Target, a KEOPS complex component from Methanosarcinales: MLTEENIIQVICGDASITSTEDFIHRIKQISEKHGITIQAIDADFLAGRKHAIFAAEKAIRAFKKGENIAKNLEMETLLYIAGTRQIEKALQFGIKRGKNKIALIAINPQTRKTDVIKELRELISEDPRAIDYTNSKKEKITQTFNITHQEIEAAGEEKIPDLVLERVALTDLTK

Starting minibinder: MSVKELFKEFSKAYAKVDPKYREGLEHVLENYDDEELKEIMLALATAGQIRGKIIKDEEFKELEKVIRKVRKKFLGE

Predicted complex (target, then binder):
């Protein structure tokens, strides 16, 4: 669908964040240096790599069509990750102070390759599994995405990531 | 059946199960391209299959039939 290729790269791992403002400022500097979009997300809200990539793809399309509600692509990405059109609600998915697992999503709107991942790896101690859905995330994810006990009983817990994908898709369908 | 025609059938069945999405589905049908319509249908297909297992009434049966068409067309199932 996209007329220009967009490269979505995701790294995740452990971060010790003393100031969210300083961490976001550092990410903004990297974004500006490379001319790309970078969003940082609390990995406890992520139900897998497909969740993050699907949400980023929807945000890119919303910007292309002029249907975005956020001013910038990184916030639009967070809206779709959260499955909401309410910015205040989506901000709760952002990084927090302390020792946390996070994901960094880099969106490159050009086909020309840039090796921003090396710079992003300096901000975290990489752990590719941090983005995975695990049972430890069940309570937070099911409460956050309003996944009911009936859905879980019918589908099995292994289908929770697919239900999150449905919630992300529904974001475009709500008023 | 074209992607747009399939999405019309899908959205009609989905809106019967969950009417709050009727307007949103109509907007998407009118304004989104085929690849976007395909992606929405695939993402929503899991919920329809699960609801069909929970509630076995006529509206969910109709949705299940359309979901099978969606999966056959795009996933070869």
């Amino acid at each position: 669908m996209l007329t220009e290729e967009n490269i979505i790269q995701v790294i995740c791992g452990d971060a010790s964040i003393t100031s969210t403002e300083d961490f976001i400022h550092r990410i903004k500097q990297i974004s500006e240096k490379h001319g790309i979009t970078i969003q940082a997300i609390d990995a406890d809200f992520l139900a897998g790599r497909k969740h993050a990539i699907f949400a980023a793809e929807k945000a890119i399309r919303a910007f292309k069509k002029g249907e975005n509600i956020a001013k910038n692509l990184e916030m639009e990405t967070l809206l779709y990750i959260a499955g909401t059109r309410q910015i205040e609600k989506a901000l709760q998915f952002g990084i927090k102070r302390g020792k946390n697992k996070i994901a960094l999503i880099a969106i490159n709107p050009q086909t020309r390759k840039t090796d921003v991942i090396k710079e992003l790896r300096e901000l975290i101690s990489e752990d590719p599994r941090a983005i995975d859905y695990t049972n430890s995330k069940k309570e937070k994810i099911t409460q956050t995405f309003n996944i009911t006990h009936q859905e879980i009983e019918a589908a099995g817990e292994e289908k929770i990531p697919d239900l999150v994908l449905e919630r992300v898709a529904l974001t475009d369908l709500t008023k | 059946m074209s992607v747009k025609e399939l999405f019309k059938e899908f959205s009609k069945a989905y809106a019967k199960v969950d009417p709050k999405y009727r307007e949103g589905l109509e907007h998407v049908l009118e304004n989104y391209d085929d690849e976007e319509l395909k992606e929405i249908m695939l993402a929503l297909a899991t919920a329809g299959q699960i609801r069909g297992k929970i509630i076995k009434d006529e509206e969910f049966k109709e949705l299940e039939k359309v979901i099978r068409k969606v999966r056959k067309k795009f996933l070869g199932e």

All structures and outcomes here are computed predictions, with no binding measured.

## Candidate 1: E36K

The binder swap E36K is predicted to be severely damaging, so the starting design remains the reference. E36, on binder helix 3, rests against target R61 and forms a salt bridge with target K65. With lysine there, the binder cannot be placed reliably, plausibly because attraction to this basic patch turns into repulsion.

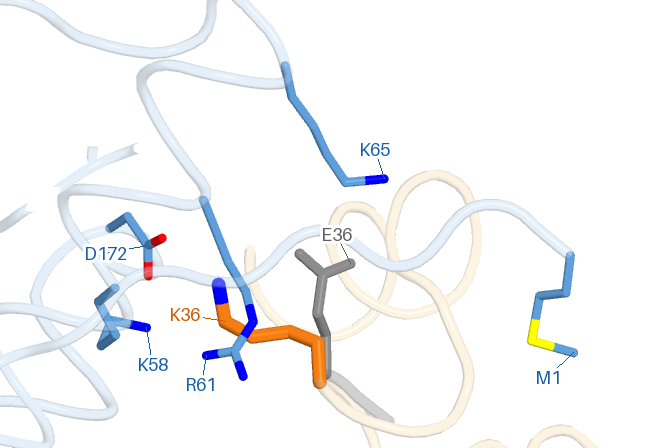
E36K near target K58, R61 and K65, with the old side chain gray, the new one orange and target residues blue. Dashes in these pictures mark polar contacts in a single prediction; the text follows the consensus of the predictions, so the two can differ.

## Candidate 2: L44Y

L44Y is predicted to be tolerated, with no clear benefit, and is not kept. Packing at this helix 3 position shifts from target L170 to E166. Binder Y32 and I50 gain contacts while Y14 and A43 lose some, changes that may offset one another.

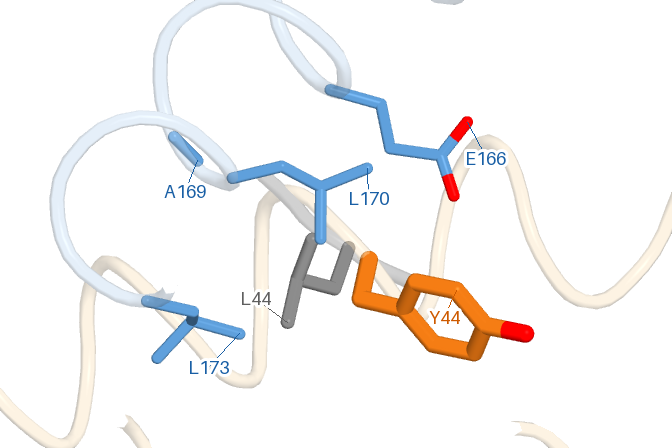
L44Y beside target E166, A169, L170 and L173.

## Candidate 3: Y21Q/Y32F

Together, Y21Q/Y32F are predicted to be damaging. Binder Q21, on helix 2, still meets target L170 and L173 but no longer T174. In the following loop, F32 lies against target D172, whereas tyrosine lay against K65. Neither swap can be singled out as the cause.

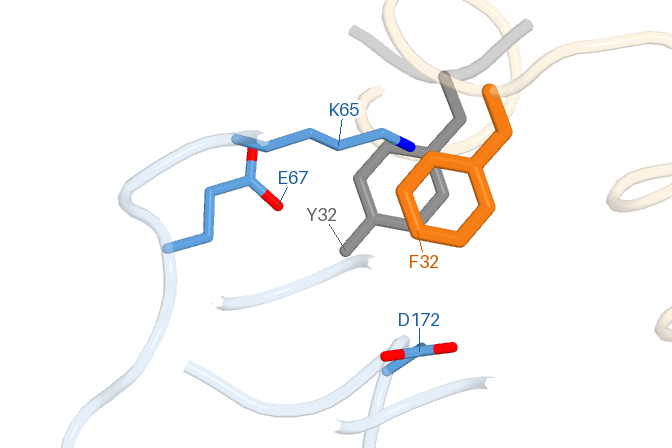
Y32F with target K65, E67 and D172.

## Candidate 4: Y21I

Y21I is predicted to be neutral, and the reference stands. Isoleucine covers target L170 and L173 but gives up T174, suggesting that the leucines are the more important partners. Binder Y14 loses its hydrogen bond to target E166 and its contact with L170, at no evident net cost.

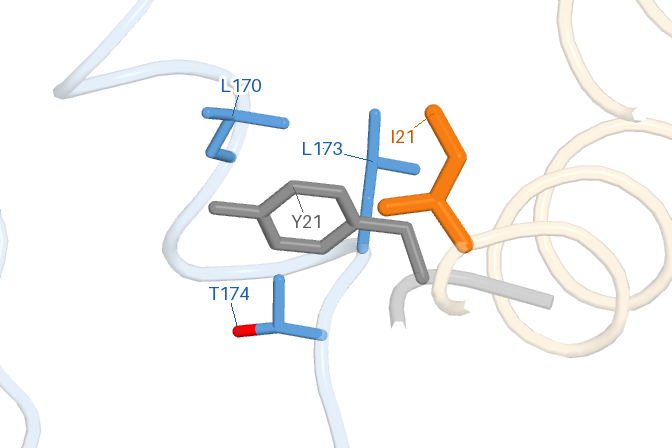
Y21I next to target L170, L173 and T174.

## Candidate 5: Y21M

For Y21M, the predicted effect is damaging. Methionine preserves tyrosine's contacts with target L170, L173 and T174, and the losses at binder Y14 match those of the tolerated Y21I. The contacts therefore do not explain the result, although ordering the more flexible methionine may carry a cost.

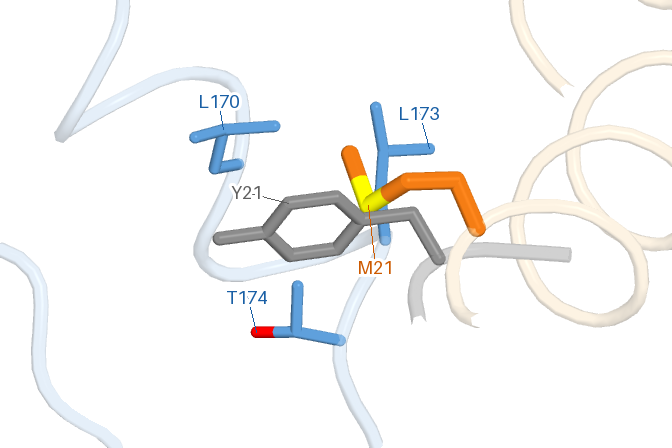
Y21M alongside target L170, L173 and T174.

## Candidate 6: A43Q/T46D

The pair A43Q/T46D is predicted to be highly damaging. In the reference, these helix 3 residues touch target F54 and D162, respectively, but the candidate has no dependable bound arrangement. Glutamine may crowd F54 and aspartate may repel D162, though their effects cannot be separated.

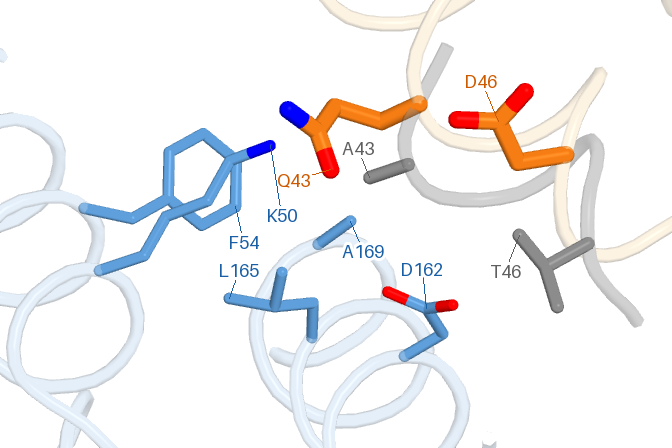
A43Q/T46D with target F54, D162, L165 and A169.

## Candidate 7: E39D/D57S

E39D/D57S is predicted to be advantageous and becomes the reference. The shorter binder D39 lacks glutamate's salt bridge with target R61 and stays near the similarly charged target E57. Binder position 57, in a loop, has no lasting target contact before or after. These contacts reveal neither why the design improves nor which swap is responsible.

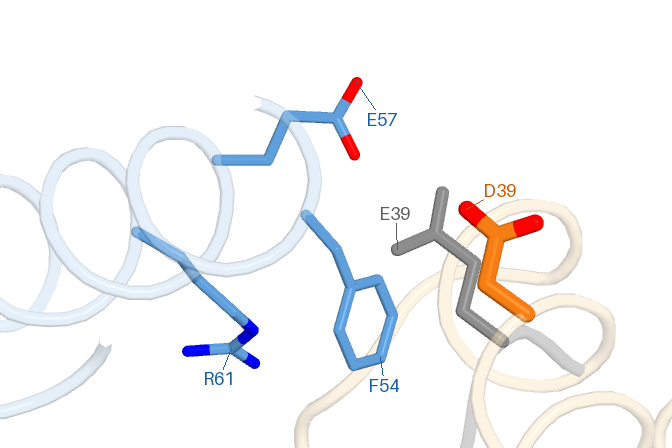
E39D near target F54, E57 and R61.

## Candidate 8: Y14N

The helix 1 swap Y14N is predicted to be tolerated, but offers no gain and is not retained. In the current reference, binder Y14 only grazes target E166 and L170, and asparagine makes no persistent contact. The ring appears to add little to this interface.

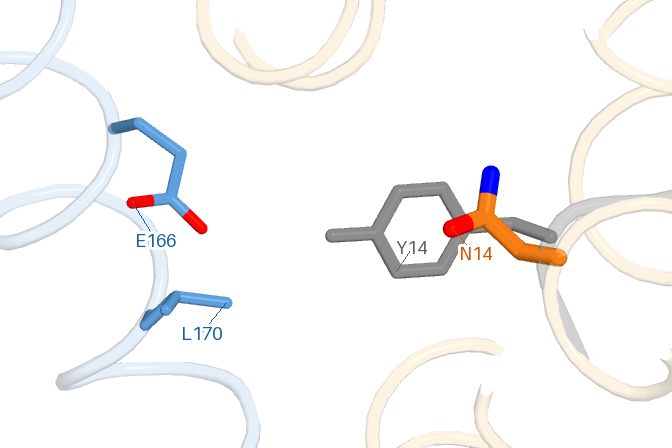
Y14N with target E166 and L170.

## Candidate 9: A43W

A strongly damaging effect is predicted for A43W. Tryptophan contacts target F54 just as alanine does, and gains no other partner. Pairing aromatic rings can be favorable, but here the bulky indole may keep binder helix 3 from seating closely.

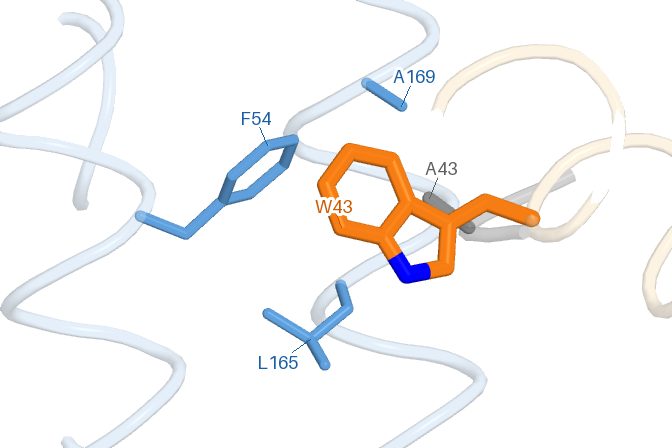
A43W beside target F54, L165 and A169.

## Candidate 10: T46N

T46N is predicted to be highly advantageous and joins E39D/D57S in the reference. Asparagine sits against target D162, as threonine did, while binder I50 loses contact with target E151. This does not account for so large a gain. The neutral amide may suit the neighboring carboxylate better, although no new hydrogen bond is modelled.

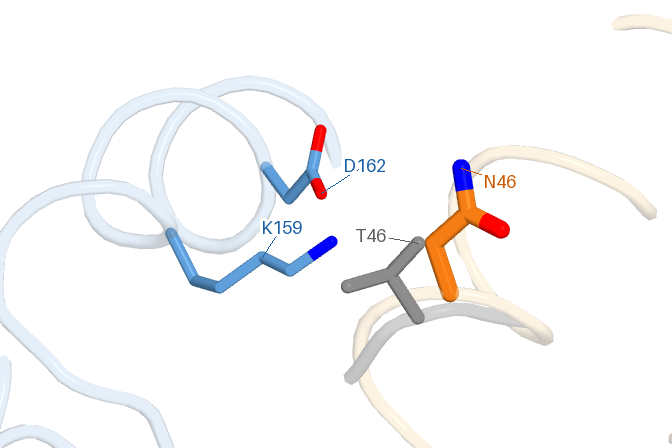
T46N near target K159 and D162.

## Candidate 11: A43E

By prediction, A43E is severely damaging. Glutamate keeps the contact with target F54 and adds salt bridges to target K58 and R61. However, binder V28 parts from target L173, binder E36 from target R61, and binder Y32 loses a hydrogen bond to target D172. The new charge pairs apparently cannot repay the cost of fitting a larger, charged group here.

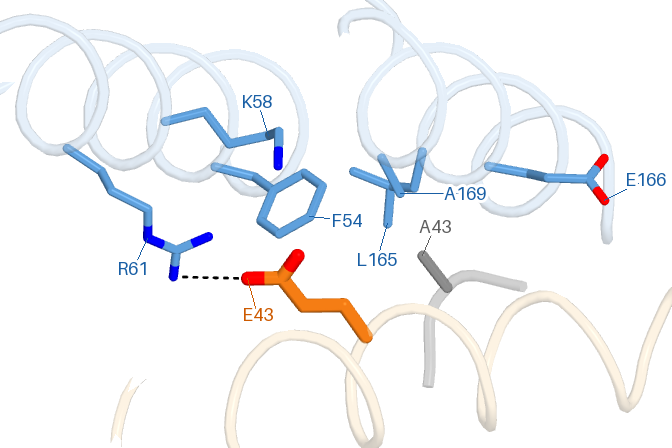
A43E among target F54, K58, R61 and E166.

## Candidate 12: A43G

A43G is predicted to be very damaging. Whereas alanine rests on target F54, glycine only brushes F54, L165, E166 and A169. Binder K53 also loses its packing and backbone hydrogen bond with target A154. Alanine's methyl group probably fills a small space while stabilizing the helix, and glycine does neither.

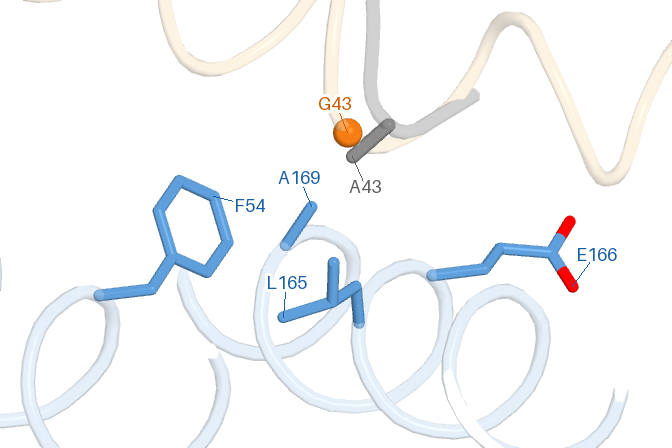
A43G with target F54, L165, E166 and A169.

## Candidate 13: E64L

On helix 4, E64L is predicted to be advantageous, and it is carried into the reference. Neither glutamate nor leucine consistently touches the target. Elsewhere, binder R51 gains packing against target E151, and binder K53 approaches the likewise positive target K159. The benefit may be indirect, perhaps through the packing of the binder's own helices.

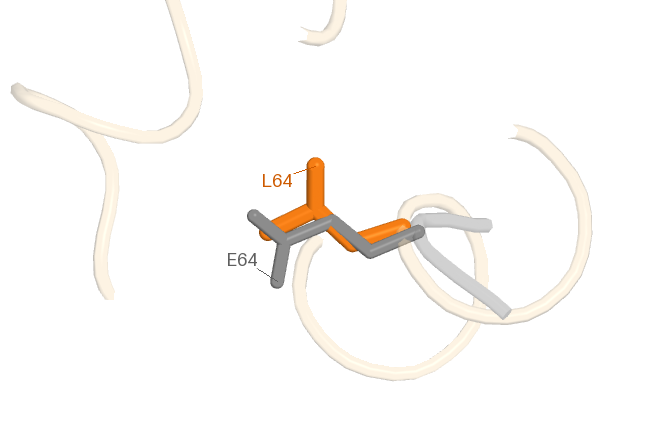
E64L, with no target residue near enough to be drawn.

## Candidate 14: A43V/I50M

In combination, A43V/I50M are predicted to be strongly damaging. Valine reaches target L165 and E166 as well as F54, and methionine trades target A154 for D162. Farther away, binder V28 loses target L173, and binder Y32 loses target E67 and D172. Crowding at binder position 43 would fit the earlier results, but I50M may also contribute.

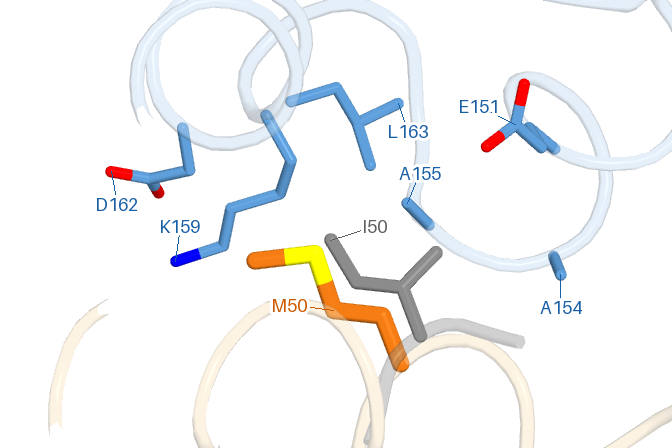
I50M among target A154, A155, K159, D162 and L163.

## Candidate 15: N31D

N31D is predicted to be tolerated without improvement, leaving the reference as it is. Binder N31, on helix 2, only skims target K65 and E67. Aspartate gains a salt bridge with target K65 and a backbone hydrogen bond with R61, but lies near the acidic E67. That repulsion, along with contacts lost by binder V28 and Y32, may cancel the gains.

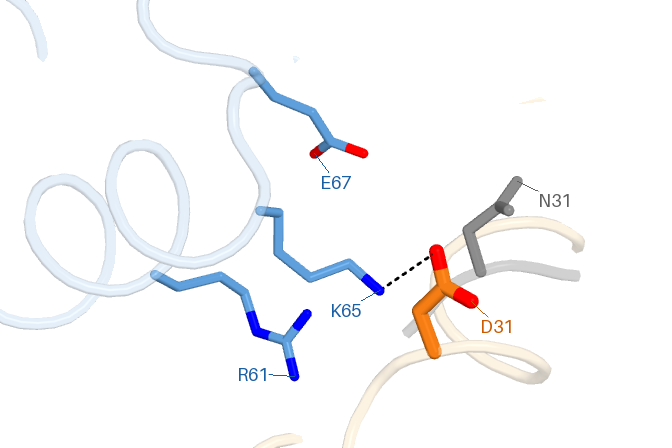
N31D near target R61, K65 and E67.

## Final design and target preferences

The best design carries E39D/T46N/D57S/E64L and is predicted to be far better than the start.

Final sequence: MSVKELFKEFSKAYAKVDPKYREGLEHVLENYDDEELKDIMLALANAGQIRGKIIKSEEFKELLKVIRKVRKKFLGE

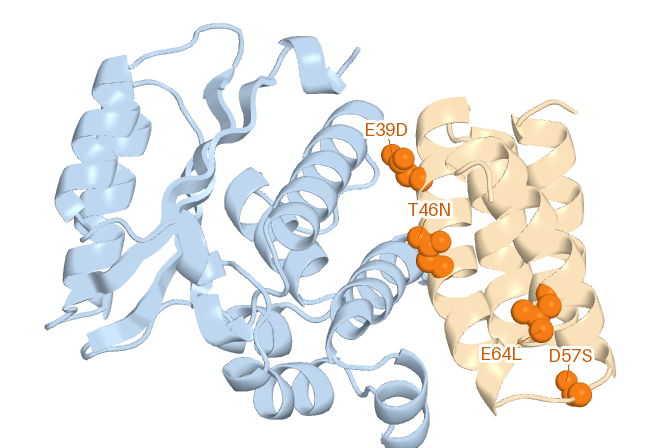
The final complex, with the target pale blue, the binder pale orange and side chains that differ from the start as orange spheres.

The predictions favor a binder whose helix 3 lies close along the target. Alanine is preferred at binder position 43, against target F54, and neutral asparagine at 46, beside target D162. Binder L44, A47, I50 and I54 supply nonpolar packing on a surface that includes target A154, L163 and L170. Charges are matched by acidic binder E36 at target K65, and by basic binder R51 at target E151 and E166. Binder D39 also pairs with target R61 in the final model.

On helix 2, binder Y21, L25 and V28 form a hydrophobic cover over target L173, with isoleucine tolerated at 21. Binder H27 and the loop residue Y32 add hydrogen bonds to target E67.

The predictions disfavor lysine at binder position 36, methionine at 21, and anything tried in place of alanine at 43, whether larger or smaller. They also give little reason to pursue extra salt bridges at the expense of existing packing.